Replacing residues in a nanobody against a DjlA domain protein

The target was the co-chaperone DjlA N-terminal domain-containing protein from Erysipelotrichaceae.

Target sequence: MDDQEKRAYAEAILYAANRETGVSSSEFDYFEDFCRKQQMSGEEMREISAEITEGSRTLSEILCSIQNPESQRRLLYDLACMCDTDAGISETELQFLNEVSQMLKIDERTSKEIIRIAQALTMLERQRDRLISGEE

Starting nanobody, numbered sequentially like the target: QVQLQESGGGLVQAGGSLRLSCAASGSSFTFDSMGWYRQAPGKLRELVAAIFSSGMPVYADSVKGRFTISRDNAKNTVYLQMNSLKAEDTAVYYCNARYYEGDIRYEYWGQGTQVTVSS

This is the structural model for those sequences.
Amino acid sequence: MDDQEKRAYAEAILYAANRETGVSSSEFDYFEDFCRKQQMSGEEMREISAEITEGSRTLSEILCSIQNPESQRRLLYDLACMCDTDAGISETELQFLNEVSQMLKIDERTSKEIIRIAQALTMLERQRDRLISGEE
Amino acid sequence: QVQLQESGGGLVQAGGSLRLSCAASGSSFTFDSMGWYRQAPGKLRELVAAIFSSGMPVYADSVKGRFTISRDNAKNTVYLQMNSLKAEDTAVYYCNARYYEGDIRYEYWGQGTQVTVSS
Repeated sequence: MDDQEKRAYAEAILYAANRETGVSSSEFDYFEDFCRKQQMSGEEMREISAEITEGSRTLSEILCSIQNPESQRRLLYDLACMCDTDAGISETELQFLNEVSQMLKIDERTSKEIIRIAQALTMLERQRDRLISGEE
Repeated sequence: QVQLQESGGGLVQAGGSLRLSCAASGSSFTFDSMGWYRQAPGKLRELVAAIFSSGMPVYADSVKGRFTISRDNAKNTVYLQMNSLKAEDTAVYYCNARYYEGDIRYEYWGQGTQVTVSS
């Protein structure tokens, strides 16, 4: 990803996390981890958080900066993982993921597969962790 | 030099409320984030809530809808309003503050304040 895409990607992650009741700790961890892996500065992270807090950019404006097809599909996958809790992905969250997919121009069949794979992998990861911890 | 001073902990019945405060001293800058972690005996320390200098809050899933974090940048102080408290909220609550200088992260901790929720 180039620098413009990296920033827009981080903006999309935080936008998604901050939609309703504030950012969860797991969503915050997703955002920080992405930023650190991309070697983004603390100043850039502050600018992104202020931007999302103020609502100065729309989702459409953010996603338009992500034009690499691999980045677009990866973003949908990451957002689906963020939405998937022990209770699954809610109807409201699924509507959001579908909106993102349409803005990224990902075809409906591919979008459904990406979301399904995100749910399956998240579920398996939780099962693995339960087995390793030794709980019933 | 930077010191974080917690207050507001104590004993409260389940379903009750407490308000934690943490004031920072010894800094000439605004922290990029301030927040609260908690640690119960035999458990790992976990994030409860944090708030960016922009006002954006972050909450652990277990406290969403019950706790509200806020900050006063002029006083360099962070607050945690804890409502509908449960026995599982019993822990030592630590104030945390983070400051970024370039790509270097500085992190500061308070000494902790005990919150005990009884049935």

All structures and outcomes here are computed predictions of the interface, and none has been tested by experiment.

The first design combined Tyr99Arg and Asp103Thr in the nanobody's CDR3 loop, and was predicted to stabilize the complex. Neither original residue had a steady contact with the target. Thr103 now rested against the target's Gln39, while Arg99 lay near the target's Arg46, a pairing of positive charges that would not normally help. The nanobody's Ser54 also gained a hydrogen bond to the target's Ser49. These added contacts may explain the gain, though the two replacements cannot be judged separately. Both were kept, making this the best design so far.

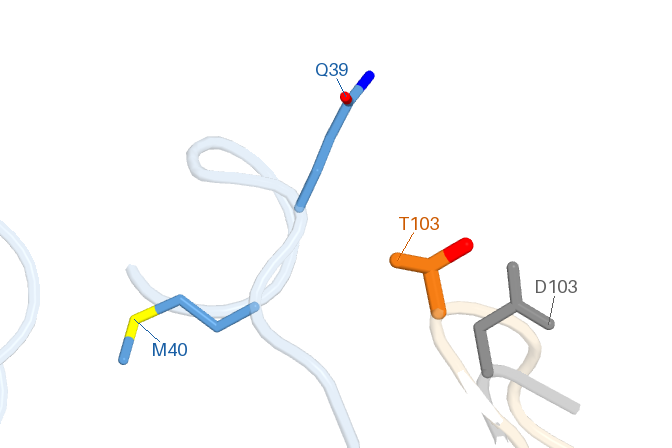
Asp103Thr beside the target's Gln39 and Met40, with the old side chain in gray, the new one in orange and target residues in blue. In every panel, a dashed line is a polar contact in that particular model; the text counts only contacts that most of the models share.

With Arg98Lys and Thr103Ser, both in CDR3, the modelled interaction stayed about as strong as in the best design so far. Arg98 had formed a salt bridge with the target's Glu32, and Thr103 had leaned on the target's Gln39, but neither new residue held a steady contact. The bond from the nanobody's Ser54 to the target's Ser49 also disappeared. In possible compensation, the nanobody's Arg105 no longer sat close to the similarly charged Arg36 of the target. Neither replacement was kept.

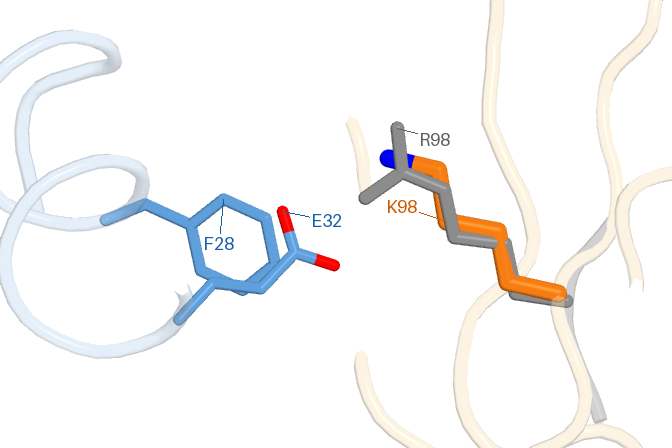
Arg98Lys with the target's Phe28 and Glu32.

Gly102Asn and Arg105Ser, also in CDR3, were together predicted to destabilize the complex. The nanobody could no longer be placed reliably on the target, so only the old contacts offer clues. Gly102 had made a backbone-to-backbone hydrogen bond with the target's Gly42, and Arg105 had formed a salt bridge with the target's Glu32 while lying near its Arg36. Glycine permits close approaches and backbone bends that other residues resist, so adding a side chain may have disturbed the loop, although the serine could also have contributed. Both were discarded.

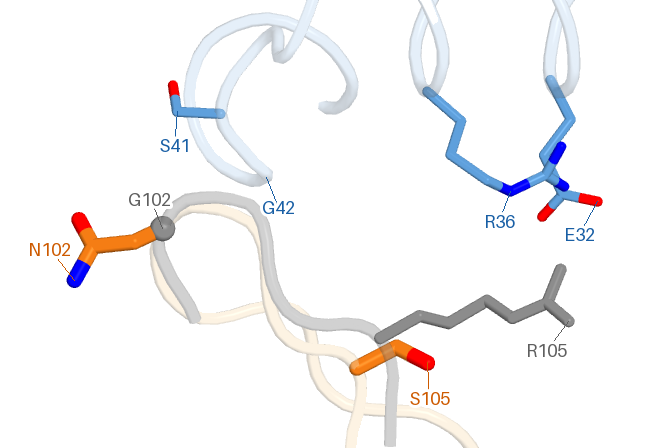
Gly102Asn and Arg105Ser with the target's Glu32, Arg36, Ser41 and Gly42.

Pairing Val58Ile in CDR2 with Tyr100Thr in CDR3 left the predicted stability essentially unchanged. Isoleucine touched the target's Val23 and Phe28 just as valine had. Tyr100 had hydrogen-bonded to the target's Glu32 and lain against its Gly42 and Met45. Of these, the smaller threonine kept only Gly42, adding a backbone hydrogen bond to the target's Arg46. Elsewhere, the nanobody's Phe52 reached the target's Leu14 and Phe31, and its Ser54 settled against the target's Thr53. Gains and losses appeared to balance, and the best design so far stood.

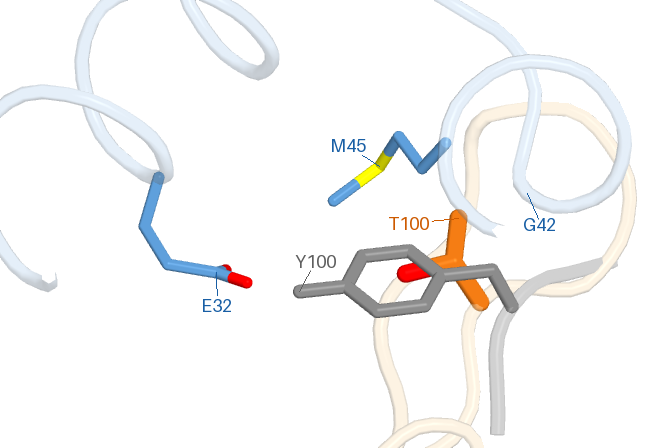
Tyr100Thr with the target's Glu32, Gly42 and Met45.

The modelled interaction got weaker when Ser53Met and Ser54Gln were introduced into CDR2. Ser53 had only grazed the target's Arg46, but Ser54 had fitted against the target's Ser49 and Ala50 and hydrogen-bonded to its Ser49 and Thr53. No dependable binding arrangement emerged for the new pair. A serine holds its hydroxyl close to the backbone, and a longer side chain may be unable to reproduce such short-range bonds to a helix. The design was set aside.

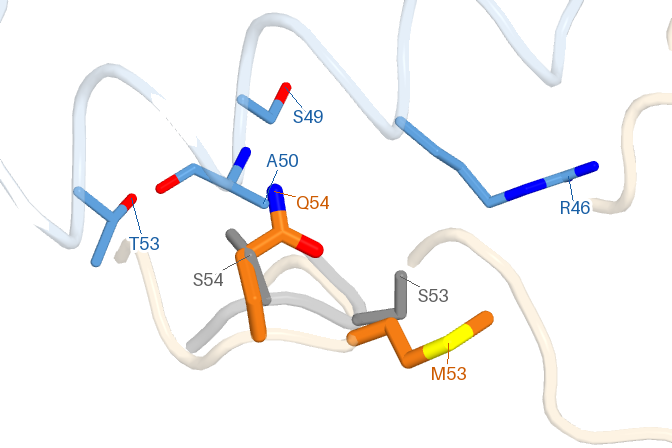
Ser54Gln and Ser53Met with the target's Arg46, Ser49, Ala50 and Thr53.

Ser53Ala and Ser54Gly, at the same positions, were predicted to destabilize the complex. Again the nanobody's placement was uncertain. Both replacements removed a hydroxyl, including the one on Ser54 that could bond to the target's Ser49 and Thr53. Since smaller residues fared poorly as well as larger ones, crowding alone seems an insufficient explanation, and the particular geometry of serine probably mattered. The serines stayed.

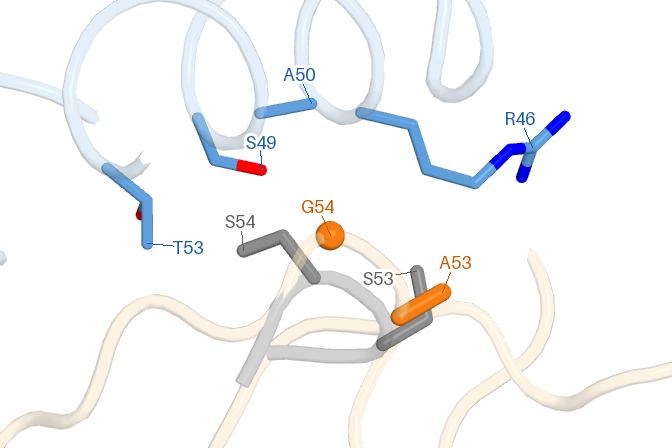
Ser54Gly and Ser53Ala with the target's Arg46, Ser49, Ala50 and Thr53.

The single CDR2 replacement Met56Thr made the modelled interaction much weaker. Methionine had stretched across a largely nonpolar patch formed by the target's Leu14, Asn18, Val23, Ile52 and Thr53. With threonine there was no trustworthy model of the complex. A short, branched, partly polar side chain probably could not fill the space occupied by a long and flexible one. Because nothing else was changed, this design pointed directly to Met56 as an anchor, and it was retained.

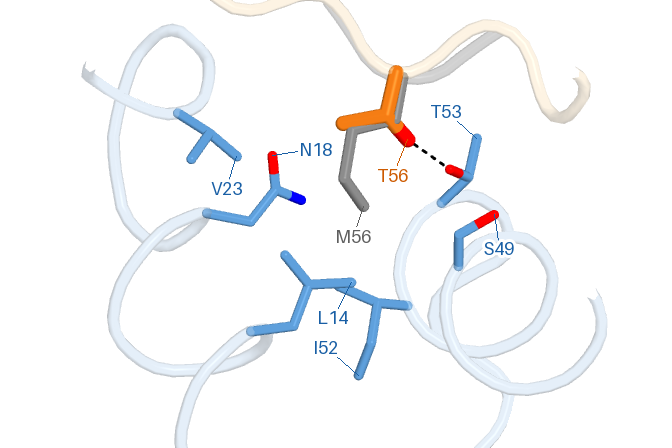
Met56Thr with the target's Leu14, Asn18, Val23, Ser49, Ile52 and Thr53.

Arg105Asp and Glu107Asp in CDR3 were predicted to stabilize the complex. Position 107 had no steady target contact before or after. Arg105 had been attracted to the target's Glu32 but was also close to its positively charged Arg36. Aspartate gave up the salt bridge and removed that repulsion, while bringing its own negative charge near Glu32. A negative residue may suit the neighborhood of Arg36 better, but the contacts did not clearly account for the gain. Both replacements were carried forward in the new best design so far.

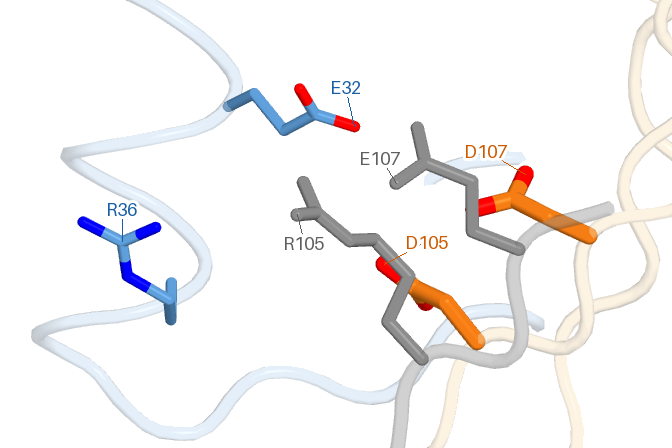
Arg105Asp and Glu107Asp with the target's Glu32 and Arg36.

A design carrying Ser54Asp in CDR2 and Tyr100Trp in CDR3 gave a weaker modelled interaction. Aspartate kept the hydrogen bond to the target's Ser49 and gained one to the backbone of its Ala50, but lost the bond to its Thr53. Tryptophan preserved tyrosine's contacts with the target's Gly42 and Met45, and added both contact and a backbone hydrogen bond with its Arg46. Meanwhile, the nanobody's Met56 lost touch with the target's Asn18. The cost of partly burying a charge at position 54 may have outweighed the additions. Neither replacement was adopted.

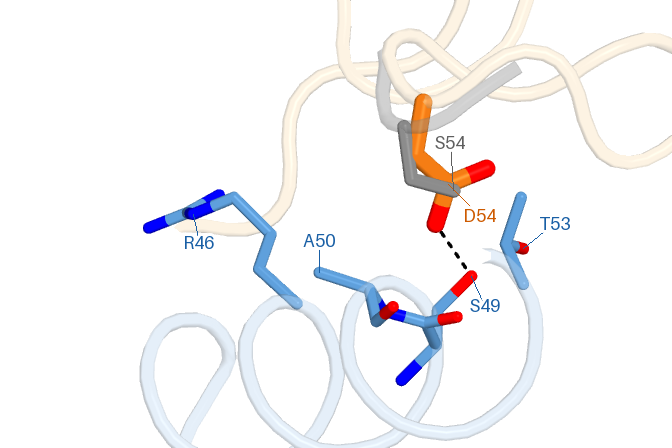
Ser54Asp with the target's Arg46, Ser49, Ala50 and Thr53.

Pro57Thr in CDR2, together with Thr103Ser in CDR3, made no appreciable difference to predicted stability. Position 57 hydrogen-bonded to the target's Val23 through the two backbones, and threonine maintained this, as might be expected of a bond that does not use the side chain. Ser103 lost threonine's faint contact with the target's Gln39 and Met40, and the backbone bond between the nanobody's Gly102 and the target's Gly42 also went, at little apparent cost. The best design so far was unchanged.

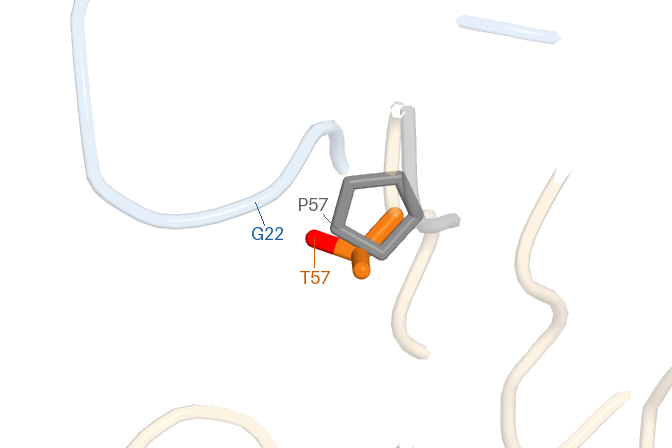
Pro57Thr with the target's Gly22.

Met56Phe and Pro57Ala in CDR2 were predicted to destabilize the complex greatly. Alanine preserved the backbone bond to the target's Val23. Phenylalanine still touched the target's Leu14, Val23 and Ser49, but exchanged its Asn18 and Ile52 for its Phe28. Further away, the nanobody's Ser54 lost its bond to the target's Ser49, and both Tyr100 and Gly102 lost hold of the target's Gly42, although Tyr100 gained contact with its Arg46. Given the earlier tolerance at position 57, the rigid ring was the likelier cause, suggesting that this patch needed methionine's shape as well as its nonpolar character. The pair was dropped.

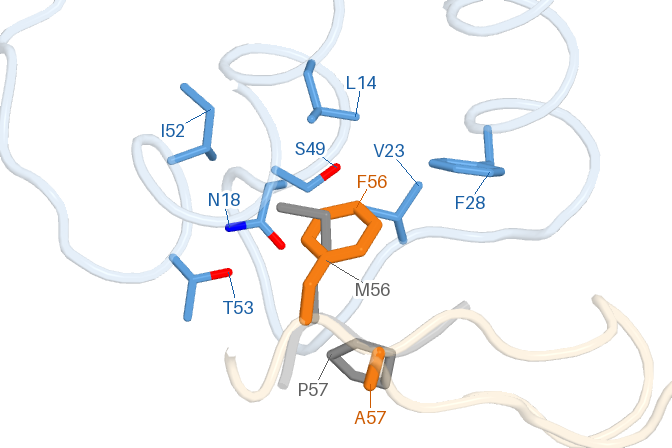
Met56Phe and Pro57Ala with the target's Leu14, Asn18, Val23, Phe28, Ser49, Ile52 and Thr53.

With Phe52Arg alone in CDR2, the modelled interaction became far weaker. Phenylalanine had lain against the target's Phe28 and Ser49, whereas the arginine variant yielded no reliable placement. A long, positively charged side chain was probably hard to accommodate in this partly nonpolar site, where it would have had to shed surrounding water. The replacement was rejected.

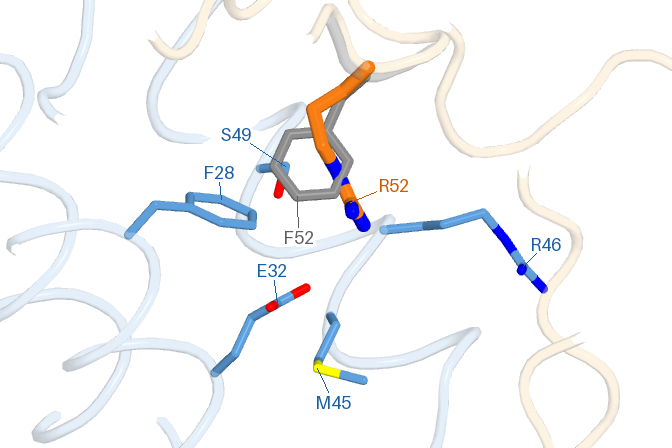
Phe52Arg with the target's Phe28, Glu32, Met45, Arg46 and Ser49.

Asp32Pro in CDR1 and Thr103Gly in CDR3 were predicted to make the complex less stable. The nanobody's Asp32 had formed a salt bridge with the target's Arg46. Proline touched the target's Gly42 and Met45 instead, while Gly103 just brushed its Gln39. The whole nanobody shifted, bringing its Ser33, Leu47 and Ala50 against the target's Phe28, but breaking the backbone bonds from its Pro57 and Tyr59 to the target's Val23 and separating Met56 from the target's Ser49. The salt bridge may therefore have helped to hold the nanobody in register. Neither replacement was kept.

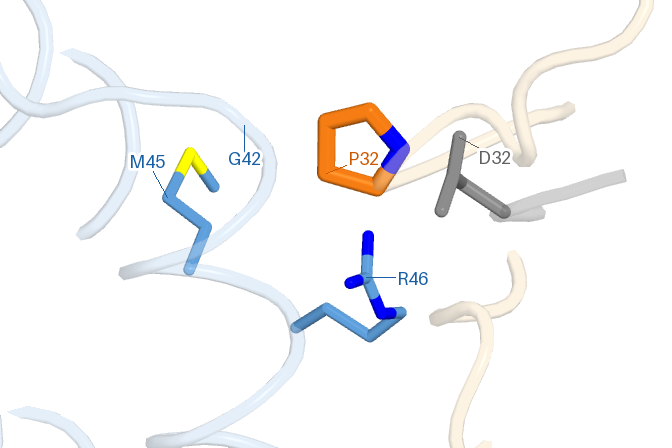
Asp32Pro with the target's Gly42, Met45 and Arg46.

Ser28Thr in CDR1 and Phe52Thr in CDR2 made the modelled interaction much stronger. The nanobody's position 28 had no steady target contact in either form. At position 52, the ring that had rested against the target's Phe28 and Ser49 gave way to a small side chain hydrogen-bonded to Ser49. The nanobody's Met56 moved its contact from that serine to the target's Phe28, and its Arg98 came near the like charge of the target's Arg36. Position 52 was the more plausible source of the gain, though it was not isolated. Considered alongside the arginine result, the site seemed to favor a compact, uncharged hydrogen-bonding residue. This became the best design so far, with both replacements.

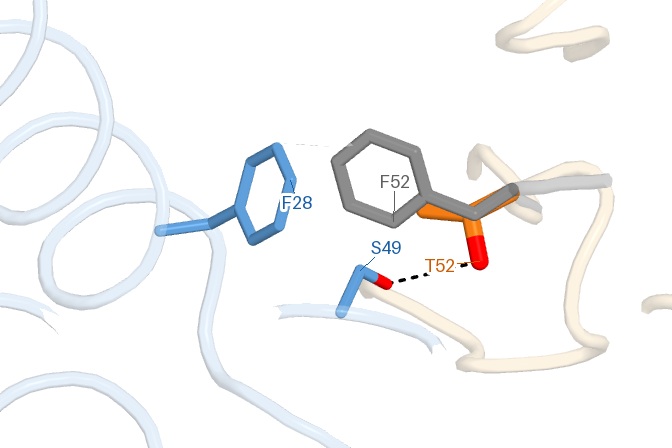
Phe52Thr with the target's Phe28 and Ser49.

Ser53Asp and Ser54Glu in CDR2 were predicted to destabilize the complex severely. Asp53 turned a glancing contact with the target's Arg46 into a salt bridge. Glu54, however, kept only the contact with the target's Ala50 and lost the hydrogen bonds to its Ser49 and Thr53. The nanobody's Met56 slid from the target's Phe28 back to Ser49, while its Lys64 and Tyr100 lost contact with the target's Thr21 and Met45, respectively. An attractive new charge pair apparently could not make up for the disturbed fit, and the design was discarded.

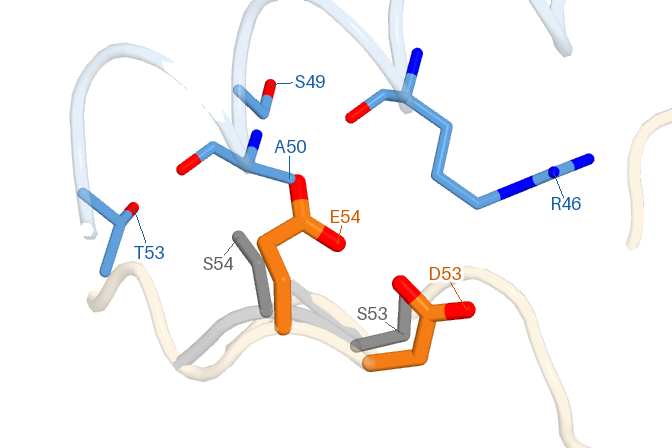
Ser54Glu and Ser53Asp with the target's Arg46, Ser49, Ala50 and Thr53.

After Gly55Thr, a single replacement in CDR2, the modelled interaction was far weaker. Both residues only skimmed the target's Thr53, and the one contact lost was between the nanobody's Met56 and the target's Phe28. That hardly explains so large an effect. Glycine may have allowed a loop turn that branched threonine strained, affecting the neighboring Ser54 and Met56. Gly55 stayed.

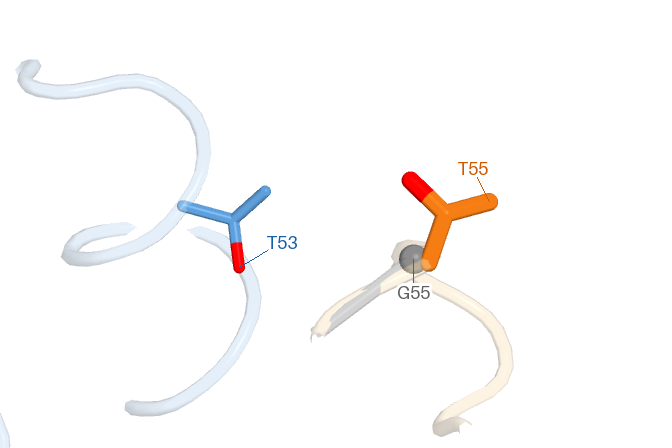
Gly55Thr with the target's Thr53.

Ser33Thr in CDR1 was predicted to stabilize the complex. Serine had made no steady contact, whereas threonine, which is larger by a methyl group, reached the target's Phe28. The nanobody's Leu47, Ser54 and Tyr100 gained contacts with the target's Ser25, Thr53 and Glu32, respectively. Its Met56 let go of the target's Phe28, and its Arg98 was no longer close to the target's Arg36. The added methyl probably filled a small gap beside the aromatic ring, and the replacement was kept.

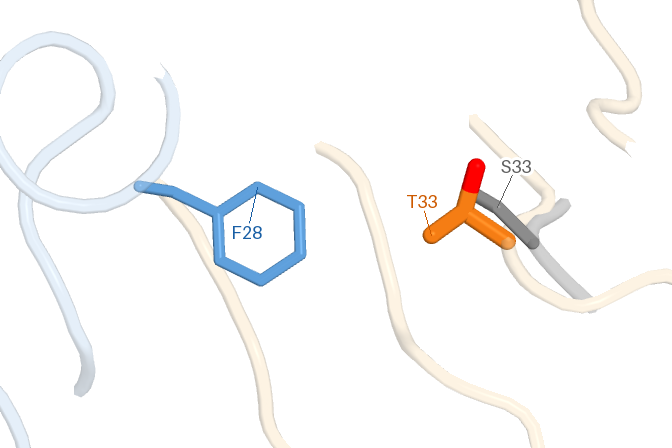
Ser33Thr with the target's Phe28.

That design was the best overall, carrying Ser28Thr, Ser33Thr, Phe52Thr, Tyr99Arg, Asp103Thr, Arg105Asp and Glu107Asp. Its interface was modelled with confidence, and its predicted interaction was much stronger than that of the starting nanobody.

Final sequence: QVQLQESGGGLVQAGGSLRLSCAASGSTFTFDTMGWYRQAPGKLRELVAAITSSGMPVYADSVKGRFTISRDNAKNTVYLQMNSLKAEDTAVYYCNARRYEGTIDYDYWGQGTQVTVSS

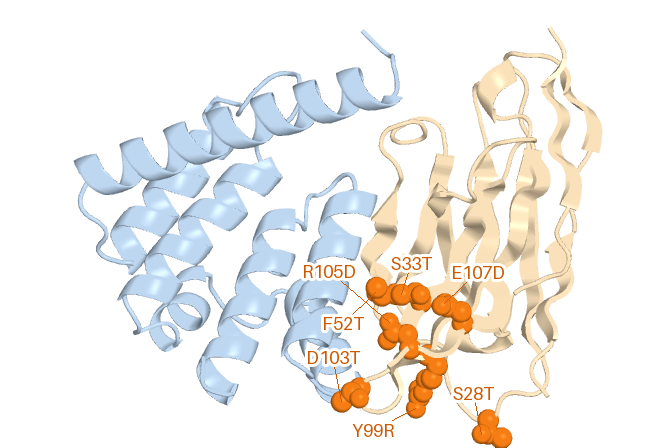
The whole final complex, with the target in pale blue, the nanobody in pale orange and side chains that differ from the start as orange spheres.

Against this target, the predictions favored a closely fitted CDR2. They called for flexible, nonpolar Met56 against the target's Leu14, Asn18, Val23 and Ile52, with glycine before it at position 55. Small hydroxyl-bearing residues suited the adjoining surface: the nanobody's Thr52 bonded to the target's Ser49, its Ser54 bonded to Ser49 and Thr53, and its Thr33 joined Thr52 and Val58 around the target's Phe28. The backbone of nanobody residues 57 and 59 paired with the target's Val23, with residue 59 also reaching Ser25.

Around that core, the final model matched the nanobody's Asp32 with the target's Arg46, Arg98 with the target's Glu32, and Asp105 with the target's Arg36. The nanobody's Tyr100 and Gly102 lay by the target's Gly42. Nanobody positions 57, 58, 98, 100 and 103 tolerated some variation. The predictions disfavored arginine at 52, threonine at 55, a short or aromatic residue at 56, and designs that replaced Ser54, Asp32 or Gly102, although those three were only ever changed alongside another residue.